# Design review: a nanobody against RlpA

The target is the endolytic peptidoglycan transglycosylase RlpA from Gammaproteobacteria.

Target sequence: MNNNRLSFLPAFGLFAFLLSGCANNSRYADKYDSAPTRPPTLLEQQDPEVTNDPIGRGNLPYEVFGKSYTPMTERKPFSQKGTASWYGKKFHGHLTSNGEIYNMFGMSAAHKTLPLPSYVKVTNLANNKTAVVRVNDRGPFHGDRIIDLSYAAAFKLGVYDTGTARVKVELIIPDQEPYIPEQSLYQVALHGFSDEGSANESLKGLTLMLNQDAKVLAKDNTHKVVFGPFKQKNDANELLQKIKEFGYESVAIESVLAP

Starting nanobody, numbered sequentially along the chain: QVQLQESGGGLVQPGGSLRLSCAASGSFFRALVAGWYRQAPGKQREQVATIEGGGYTDYADSVKGRFTISRDNAKNTVYLQMNSLKPEDTAVYYCNALLNLRNLDLQASWGQGTQVTVSS

Co-folded model of the target and the binder:
């Protein structure tokens, strides 16, 4: 018997422990683990492939602190000099303005008015190092800073060491055919509910345990609880595994189009 | 729609303290930048303090050293601690934030304002 079966009796006791551990660790780890634990690898510092993505969400005009910003509606020649900074690890794993997920080891940046997404060549004017970054976020909004770099981009450009640097930012105009993915986001769907009441009870419990927003969707007398959307499949997969650890088996990642 | 709700205003004697709160509710996933503005009768609205998601802050010269802006990302709340209040701090205080809505649009929102009165 005894020990192996008893060790895995399970689902009840293990479910409770896993639930507590996952929620608390994830929240506090993000709060207190803001510094990078390692430098980016050489592979992580490679310039990304430039793609001709459609200009997506996060590109409507906006106003902040009494100043209006009108993002560009098309990619055209653009060059700008100014101060670059970089933004930190505490945003790792959180959505950017265009719905992507900030990865501090990826080559990305924030800009006030360039189309999202876009690619720019950034040159550090003090050391002549260059990098290509994907602009997928909005900011910075203080001082004379023109671009906030990811950790990996700042490291490659020598901006991490100095904190800030004077840079030249040049928009890359892609010459390929437009890339229009039929799938652009991912969601985690928990299936198997025959009525809305049971789906809503599971939503309430899971939302609390996972600290994630969810909704119930209905079709053809069935119901599902949906989490997301997520830009990266890996983030959806991490949530899926947590839900499976809670004892739910009818859970899957689904591809959805951006709204 | 996202709504901003200020609280913590009131009547206070000179030299006193107040703490303003601005809580955001509705369908959004983060505030990119937030801040406090104030408007005294007959005057233009002026920036008091602002804070970016990365922690960068900016203060009007008239409040430096007396006011402190902070944010609690978990509660989606921005605070303004106001110490050593003076009669010239009397104004309606407005919260403003640039929010990323869950449909990915950016929306600037203003609160309705909270009155701060500093008098004997």
């Amino acid at each position: 018997m005894n020990n192996n079966r008893l060790s895995f009796l399970p689902a009840f006791g293990l479910f409770a422990f896993l639930l507590s551990g996952c929620a608390n660790n994830s929240r506090y780890a993000d709060k207190y683990d803001s510094a990078p634990t390692r430098p980016p690898t050489l592979l992580e510092q490679q310039d990304p492939e430039v793609t001709n993505d459609p200009i997506g969400r996060g590109n409507l005009p906006y106003e902040v602190f009494g100043k209006s910003y009108t993002p560009m509606t098309e990619r055209k020649p653009f060059s700008q000099k100014g101060t670059a900074s970089w933004y930190g690890k505490k945003f790792h794993g959180h959505l950017t303005s265009n719905g992507e997920i900030y990865n501090m080891f990826g080559m990305s940046a924030a800009h006030k008015t360039l189309p999202l997404p876009s690619y720019v060549k950034v040159t550090n004017l003090a050391n002549n190092k260059t990098a290509v970054v994907r602009v997928n976020d909005r900011g910075p909004f203080h001082g004379d800073r023109i671009i906030d770099l990811s950790y990996a981009a700042a490291f490659k450009l020598g901006v991490y060491d100095t904190g800030t640097a004077r840079v030249k930012v040049e928009l890359i105009i892609p010459d390929q055919e437009p890339y229009i993915p039929e799938q652009s986001l991912y969601q985690v769907a928990l299936h198997g509910f025959s009525d809305e009441g049971s789906a809503n009870e599971s939503l309430k419990g899971l939302t609390l345990m996972l600290n994630q927003d969810a909704k119930v969707l209905a079709k053809d007398n069935t119901h599902k609880v949906v989490f997301g959307p997520f830009k990266q499949k890996n983030d959806a997969n991490e949530l899926l595994q947590k839900i499976k650890e809670f004892g739910y088996e009818s859970v899957a990642i689904e591809s959805v189009l951006a709204p | 729609q996202v709504q901003l709700q200020e609280s913590g205003g009131g009547l206070v004697q000179p030299g006193g303290s107040l703490r303003l709160s601005c809580a955001a509710s509705g369908s959004f996933f983060r505030a990119l930048v937030a801040g406090w503005y104030r408007q005294a009768p007959g005057k233009q609205r002026e920036q008091v303090a602002t804070i970016e998601g990365g922690g960068y802050t900016d203060y009007a010269d008239s409040v430096k050293g007396r006011f402190t802006i902070s944010r609690d990302n978990a509660k989606n709340t921005v605070y303004l601690q106001m110490n050593s209040l003076k009669p010239e701090d009397t104004a309606v205080y407005y919260c403003n934030a640039l929010l990323n809505l869950r449909n990915l649009d950016l929306q600037a929102s203003w609160g309705q304002g909270t009155q701060v009165t500093v008098s004997s």

The structures and binding effects described here are plausible, but all are computed and none is measured.

## CDR2 and the target loop around His142

Trial 1 makes two replacements in the starting nanobody, the initial working design. On the matter of Glu52Tyr+Leu104Phe, predicted binding suffers badly. Binder Glu52 hydrogen-bonds to the backbone of target Phe141 and His142 and forms a salt bridge with Arg145, while binder Leu104 rests against target Arg57 and Gly99. The variant cannot be placed reliably, so its contacts are unknown. Losing the carboxylate is a likely cause, though this trial cannot separate the replacements. Neither is kept.

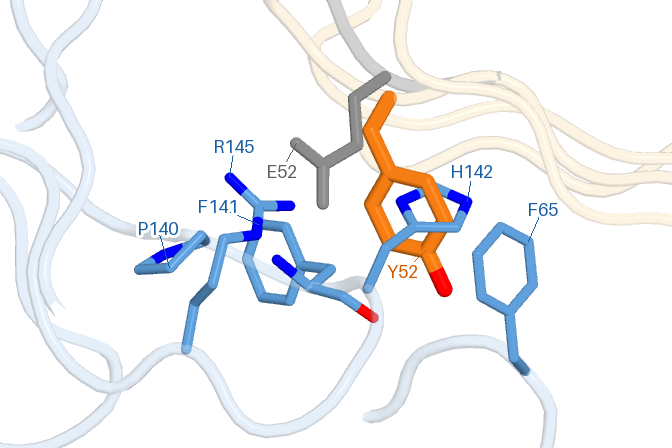
Glu52Tyr laid onto the earlier pose, with the old side chain gray, the new one orange, and target residues including Phe141, His142 and Arg145 blue. These views use one predicted model apiece and draw its polar contacts as dashes; the text counts only contacts that most of the models share.

Trial 2 changes position 52 alone. In the Glu52Gly variant, the modelled interaction with the target is greatly weakened. Glycine has no side chain to reach the target backbone or pair with Arg145, and no dependable pose emerges. Since glycine adds no bulk, the result suggests that the glutamate's own interactions matter, despite the like charge of target Asp148 nearby. Glu52 stays.

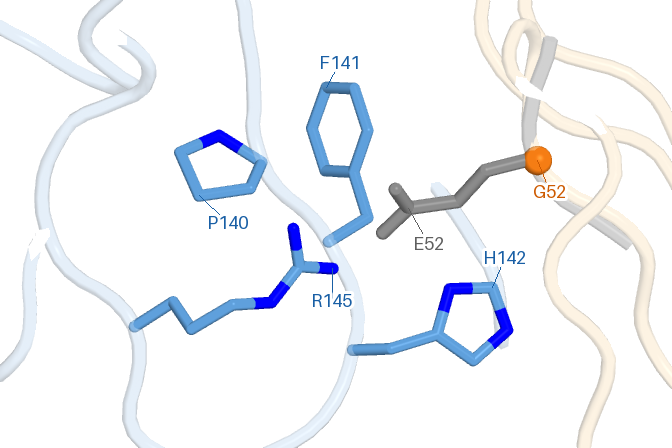
Glu52Gly laid onto the earlier pose, beside target Pro140, Phe141, His142 and Arg145.

## CDR1 and CDR2 near target Leu95 and Lys90

If Phe29Arg+Ala31Asn+Arg102Leu is introduced, as in trial 3, the predicted verdict for binding is impairment. Of the original binder residues, only Phe29 has a steady contact, lying against target Leu95. The variant's placement is uncertain. Trading a nonpolar ring for a charge is the natural suspect, but the other replacements may contribute. The working design is unchanged.

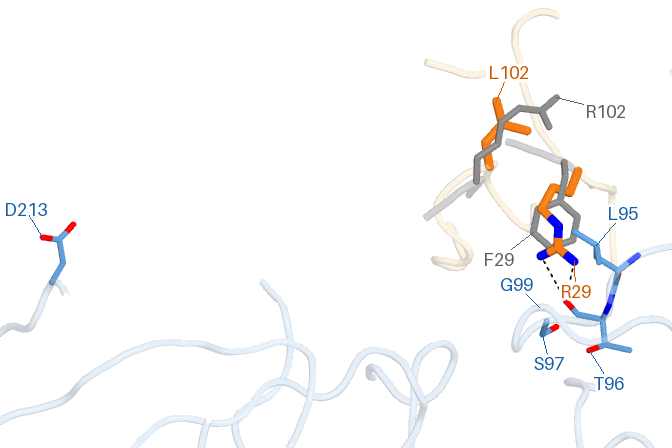
Phe29Arg and Arg102Leu, with target Leu95, Thr96, Ser97, Gly99 and Asp213.

Trial 4 isolates one of those replacements. With Phe29Arg alone, predicted binding suffers severely. Again the complex has no trustworthy pose, probably because a charged guanidinium is a poor substitute for a phenyl ring against target Leu95. The loss is larger than in trial 3, and the contacts do not explain why the accompanying replacements soften it there. Phe29 is retained.

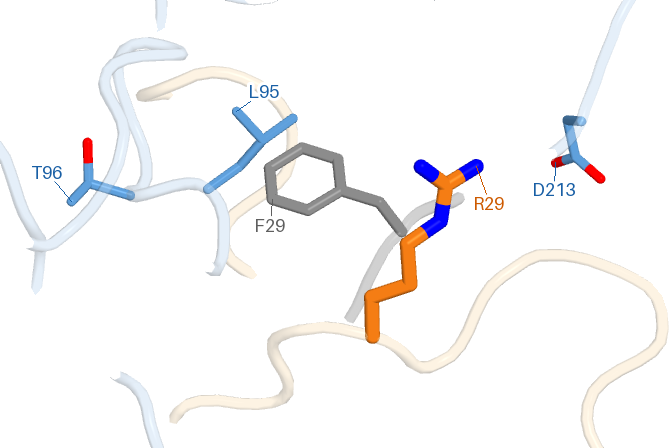
Phe29Arg laid onto the earlier pose, with target Leu95, Thr96 and Asp213.

In the Gly55Asn variant of trial 5, the computed interaction is preserved at about the same level. Binder Gly55 has no consistent partner, and the asparagine only grazes target Lys90 as the pose shifts. So marginal a contact apparently adds little, and the working design keeps its glycine.

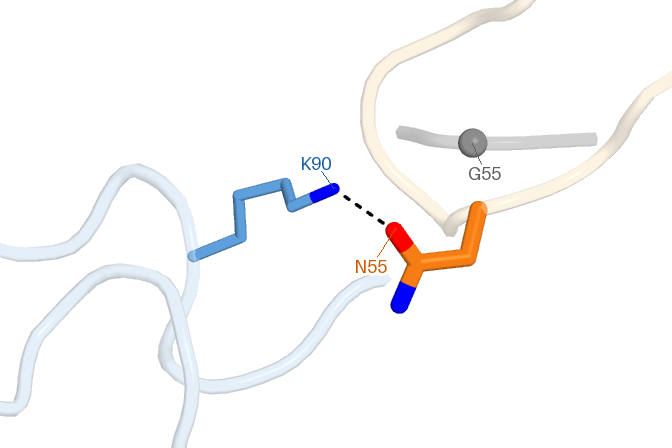
Gly55Asn beside target Lys90.

## The surface around target Phe141

If Leu32Trp is introduced, as in trial 6, the expected verdict is a large impairment of binding. Binder Leu32 fits against target Arg138 and Phe141, whereas the tryptophan variant finds no reliable placement. Both side chains are hydrophobic, so the likelier problem is that the indole is too large or the wrong shape for this space. The replacement is dropped.

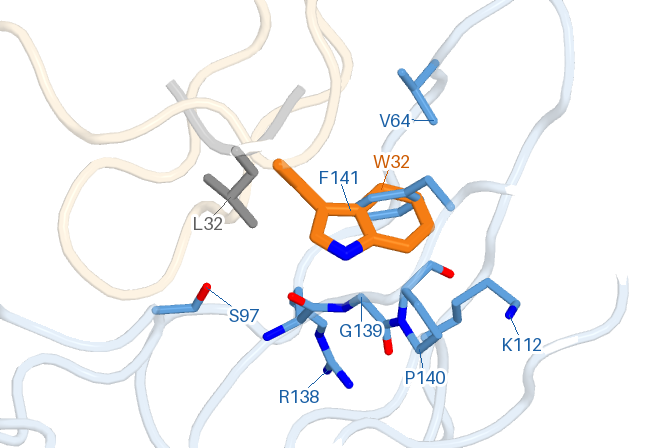
Leu32Trp laid onto the earlier pose, among target residues including Arg138, Gly139, Pro140 and Phe141.

Trial 7 changes all three CDRs. On the matter of Leu32Arg+Glu52Leu+Arg102Gly, predicted binding suffers heavily. A charge replaces the leucine beside target Arg138 and Phe141, and a hydrocarbon replaces the glutamate paired with target Arg145. Binder Arg102 has no steady contact to lose. Either of the first two changes could account for the result, but with no settled pose and several replacements at once, the blame cannot be divided. None is carried forward.

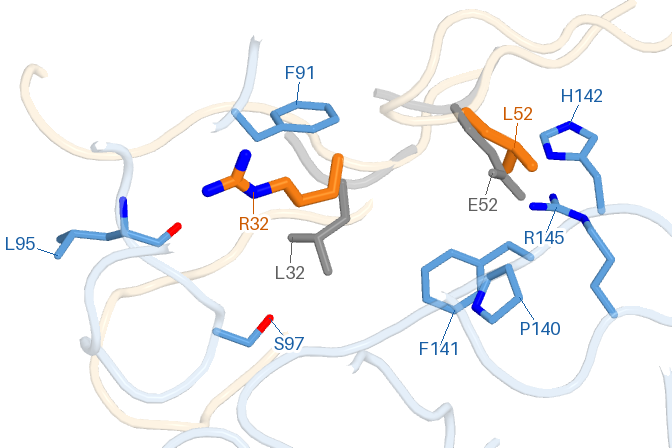
Glu52Leu and Leu32Arg laid onto the earlier pose, with target residues including Phe91, Phe141, His142 and Arg145.

In the Leu98Phe variant of trial 8, the modelled interaction is much weakened. Binder Leu98 sits against a hydrophobic cluster of target Tyr62, Val64 and Phe141, and the variant yields no convincing pose. As with position 32, the inference is that nonpolar character is not enough: a rigid, flat ring may not fit where a branched leucine does. Leu98 remains.

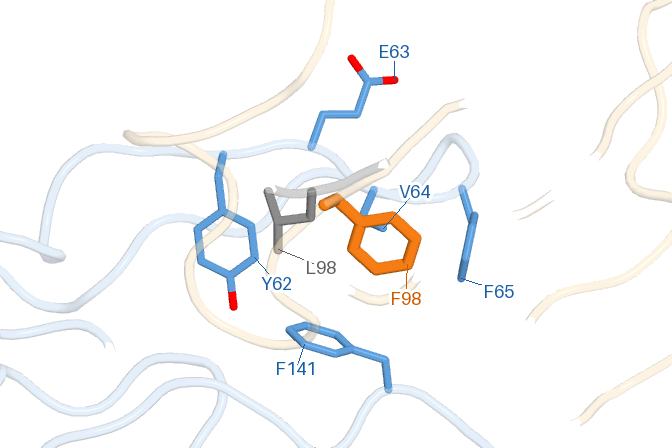
Leu98Phe laid onto the earlier pose, with target Tyr62, Glu63, Val64, Phe65 and Phe141.

## Contacts around target Arg57, Phe91 and Arg138

If Leu104Trp is introduced, as in trial 9, the predicted verdict for binding is improvement. The binder's leucine lies against target Arg57 and Gly99. Tryptophan keeps those partners and, in a shifted pose, also reaches target Leu95. A broad indole can lie well along an arginine side chain or over the backbone at a glycine, which may be why bulk suits this site. Leu104Trp enters the working design.

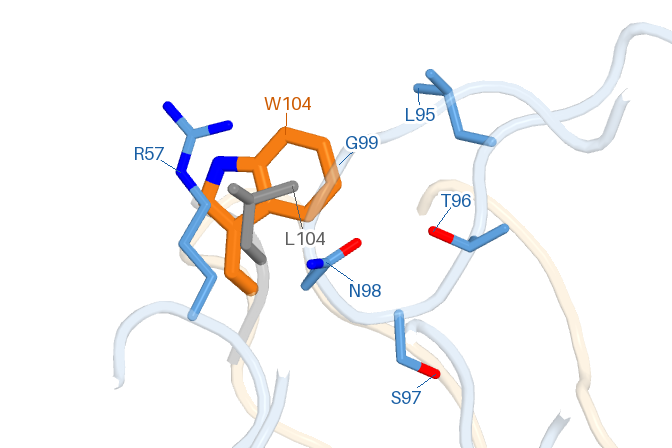
Leu104Trp with target residues including Arg57, Leu95 and Gly99.

Trial 10 starts from this new working design. As for Leu32Arg, predicted binding suffers greatly. The leucine's packing against target Arg138 and Phe141 gives way to a complex with no dependable arrangement. Arginine is longer and would bring a positive charge close to target Arg138. Together with trial 6, this suggests that the position needs a compact, nonpolar side chain. Leu32 is kept.

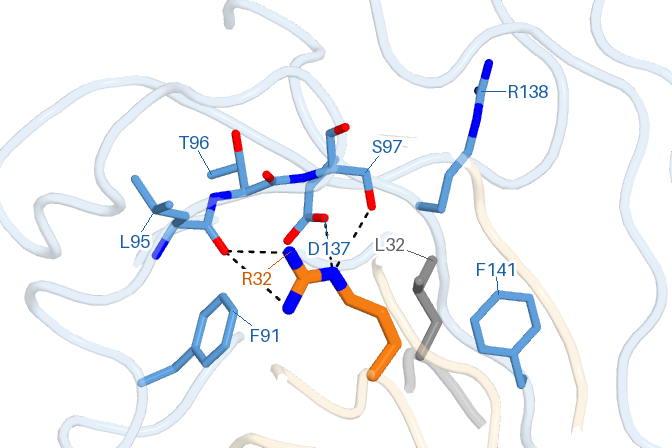
Leu32Arg with target residues including Asp137, Arg138 and Phe141.

In the Gly53Ser+Asp105Arg variant of trial 11, the computed interaction is strengthened. Binder Gly53 has no steady contact, whereas serine settles against target Phe91. Binder Asp105, which pairs with target Arg57 in the starting design, by now only brushes target Leu60, and the longer arginine makes fuller contact with that leucine. The pose shifts, and binder Gly54 gains a backbone-to-backbone hydrogen bond with target Gly88. Either replacement or both could supply the gain, and both join the working design.

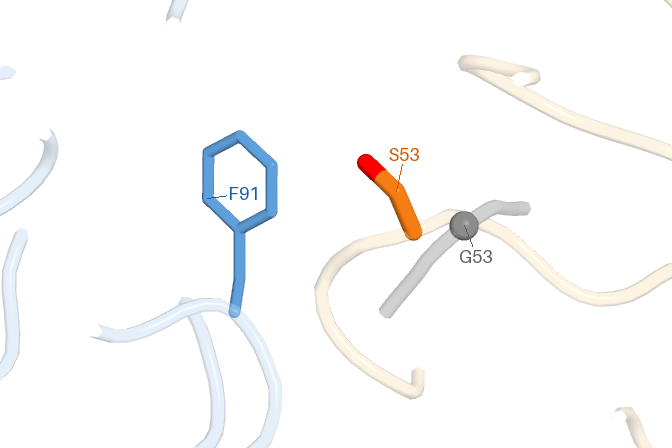
Gly53Ser beside target Phe91.

If Arg30Trp+Leu98Trp is introduced, as in trial 12, the expected verdict is severe impairment. In the working design, binder Arg30 leans on target Phe91 and forms a salt bridge with Asp137, while binder Leu98 still meets target Tyr62, Val64 and Phe141. The variant cannot be positioned with confidence. It removes a charge pair and adds still more bulk where phenylalanine already fares poorly, though neither effect is isolated here. Both replacements are discarded.

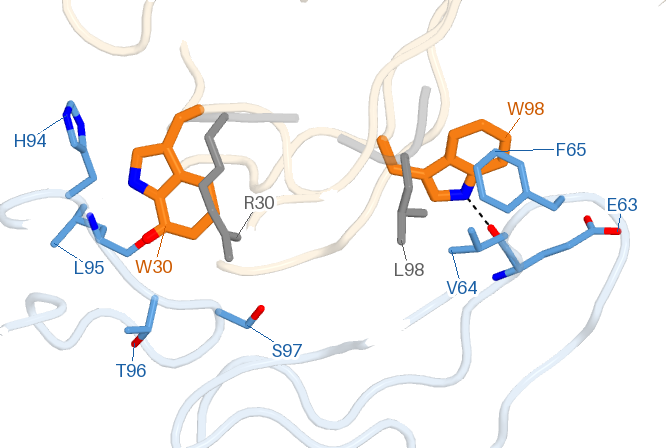
Arg30Trp and Leu98Trp, with target residues including Val64, Phe65, Leu95 and Ser97.

## The target strands around Glu63 and Leu95

Trial 13 again spans the three CDRs. On the matter of Phe29Tyr+Ile51Leu+Ala108Arg, predicted binding suffers. Binder Tyr29 meets target Leu95 as phenylalanine does, and position 51 has no steady contact in either form. Binder Ala108 just reaches target Glu63, and arginine merely skims Glu63, Phe65 and Gly66. Meanwhile the pose shifts, and binder Leu98 loses its packing against target Tyr62. That loss may outweigh the glancing new contacts, but it cannot be traced to any one replacement. The working design stands.

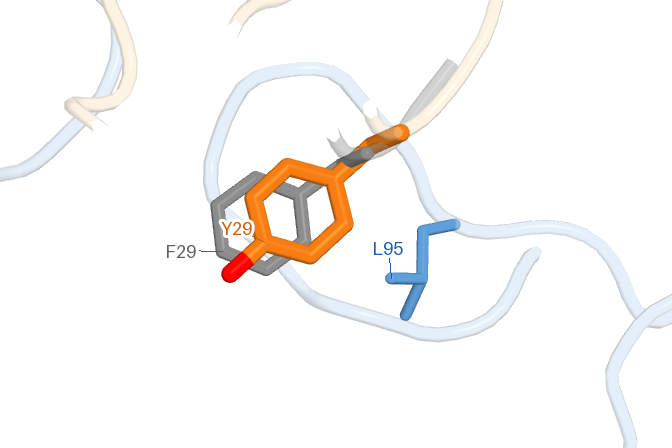
Phe29Tyr beside target Leu95.

In the Leu99Phe+Asn100Leu+Ala108Ser variant of trial 14, the modelled interaction is strengthened. Binder position 99 has no steady partner before or after. Binder Asn100, originally hydrogen-bonded to target Ser97, only lightly touches Thr96 and Ser97 in the working design, and leucine packs against Ser97. Where binder Ala108 grazes target Glu63, serine hydrogen-bonds to that residue's backbone and lies against Val64.

Elsewhere, binder Asn96 gains a hydrogen bond to the backbone of target Phe65, and binder Trp110 comes to rest on the same residue. A short hydroxyl side chain may suit this strand better than alanine or arginine, but the credit belongs to the set. All three replacements are carried forward.

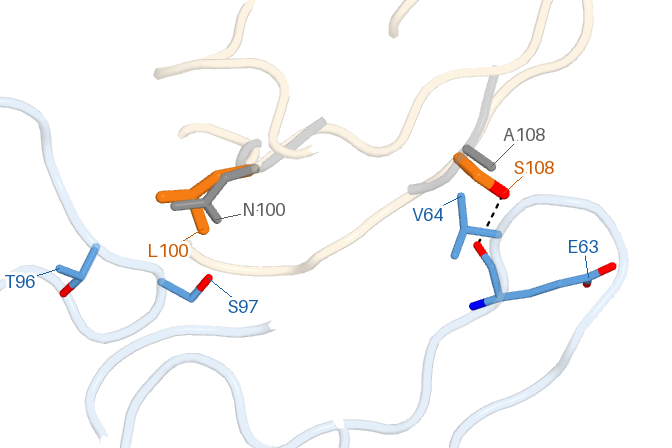
Ala108Ser and Asn100Leu, with target Glu63, Val64, Thr96 and Ser97.

## The interface as a whole

The best design overall carries Gly53Ser+Leu99Phe+Asn100Leu+Leu104Trp+Asp105Arg+Ala108Ser. It is predicted to bind far better than the starting nanobody, and its interface is modelled with confidence.

Final sequence: QVQLQESGGGLVQPGGSLRLSCAASGSFFRALVAGWYRQAPGKQREQVATIESGGYTDYADSVKGRFTISRDNAKNTVYLQMNSLKPEDTAVYYCNALFLLRNWRLQSSWGQGTQVTVSS

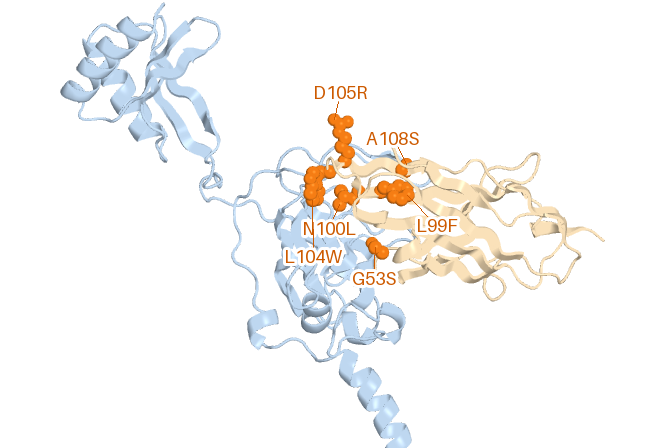
The whole final complex, with the target pale blue, the binder pale orange, and the side chains that differ from the start as orange spheres.

The predictions favor a closely fitted hydrophobic center, with binder Leu32 against target Arg138 and Phe141, and binder Leu98 against target Tyr62, Val64 and Phe141. They also favor phenylalanine at binder position 29 for target Leu95, and glutamate at 52 for the target's Phe141 and His142 backbone and Arg145. Binder Arg30, paired with target Asp137, looks worth keeping, although it is never changed alone. Binder Val33, Tyr37 and Thr50 cover target Phe65 but remain untested.

Around that center, the predictions favor tryptophan at binder position 104, against target Arg57 and Gly99. This is the only gain tied to a single replacement, and its added contact with target Leu95 does not persist in the final model. Serines at binder positions 53 and 108, leucine at 100 and arginine at 105 are favored within their combinations, each turning a faint or absent contact into a steady one. The changes to avoid, on these predictions, are aromatic bulk at binder positions 32 or 98, arginine at 29 or 32, and loss of the carboxylate at 52.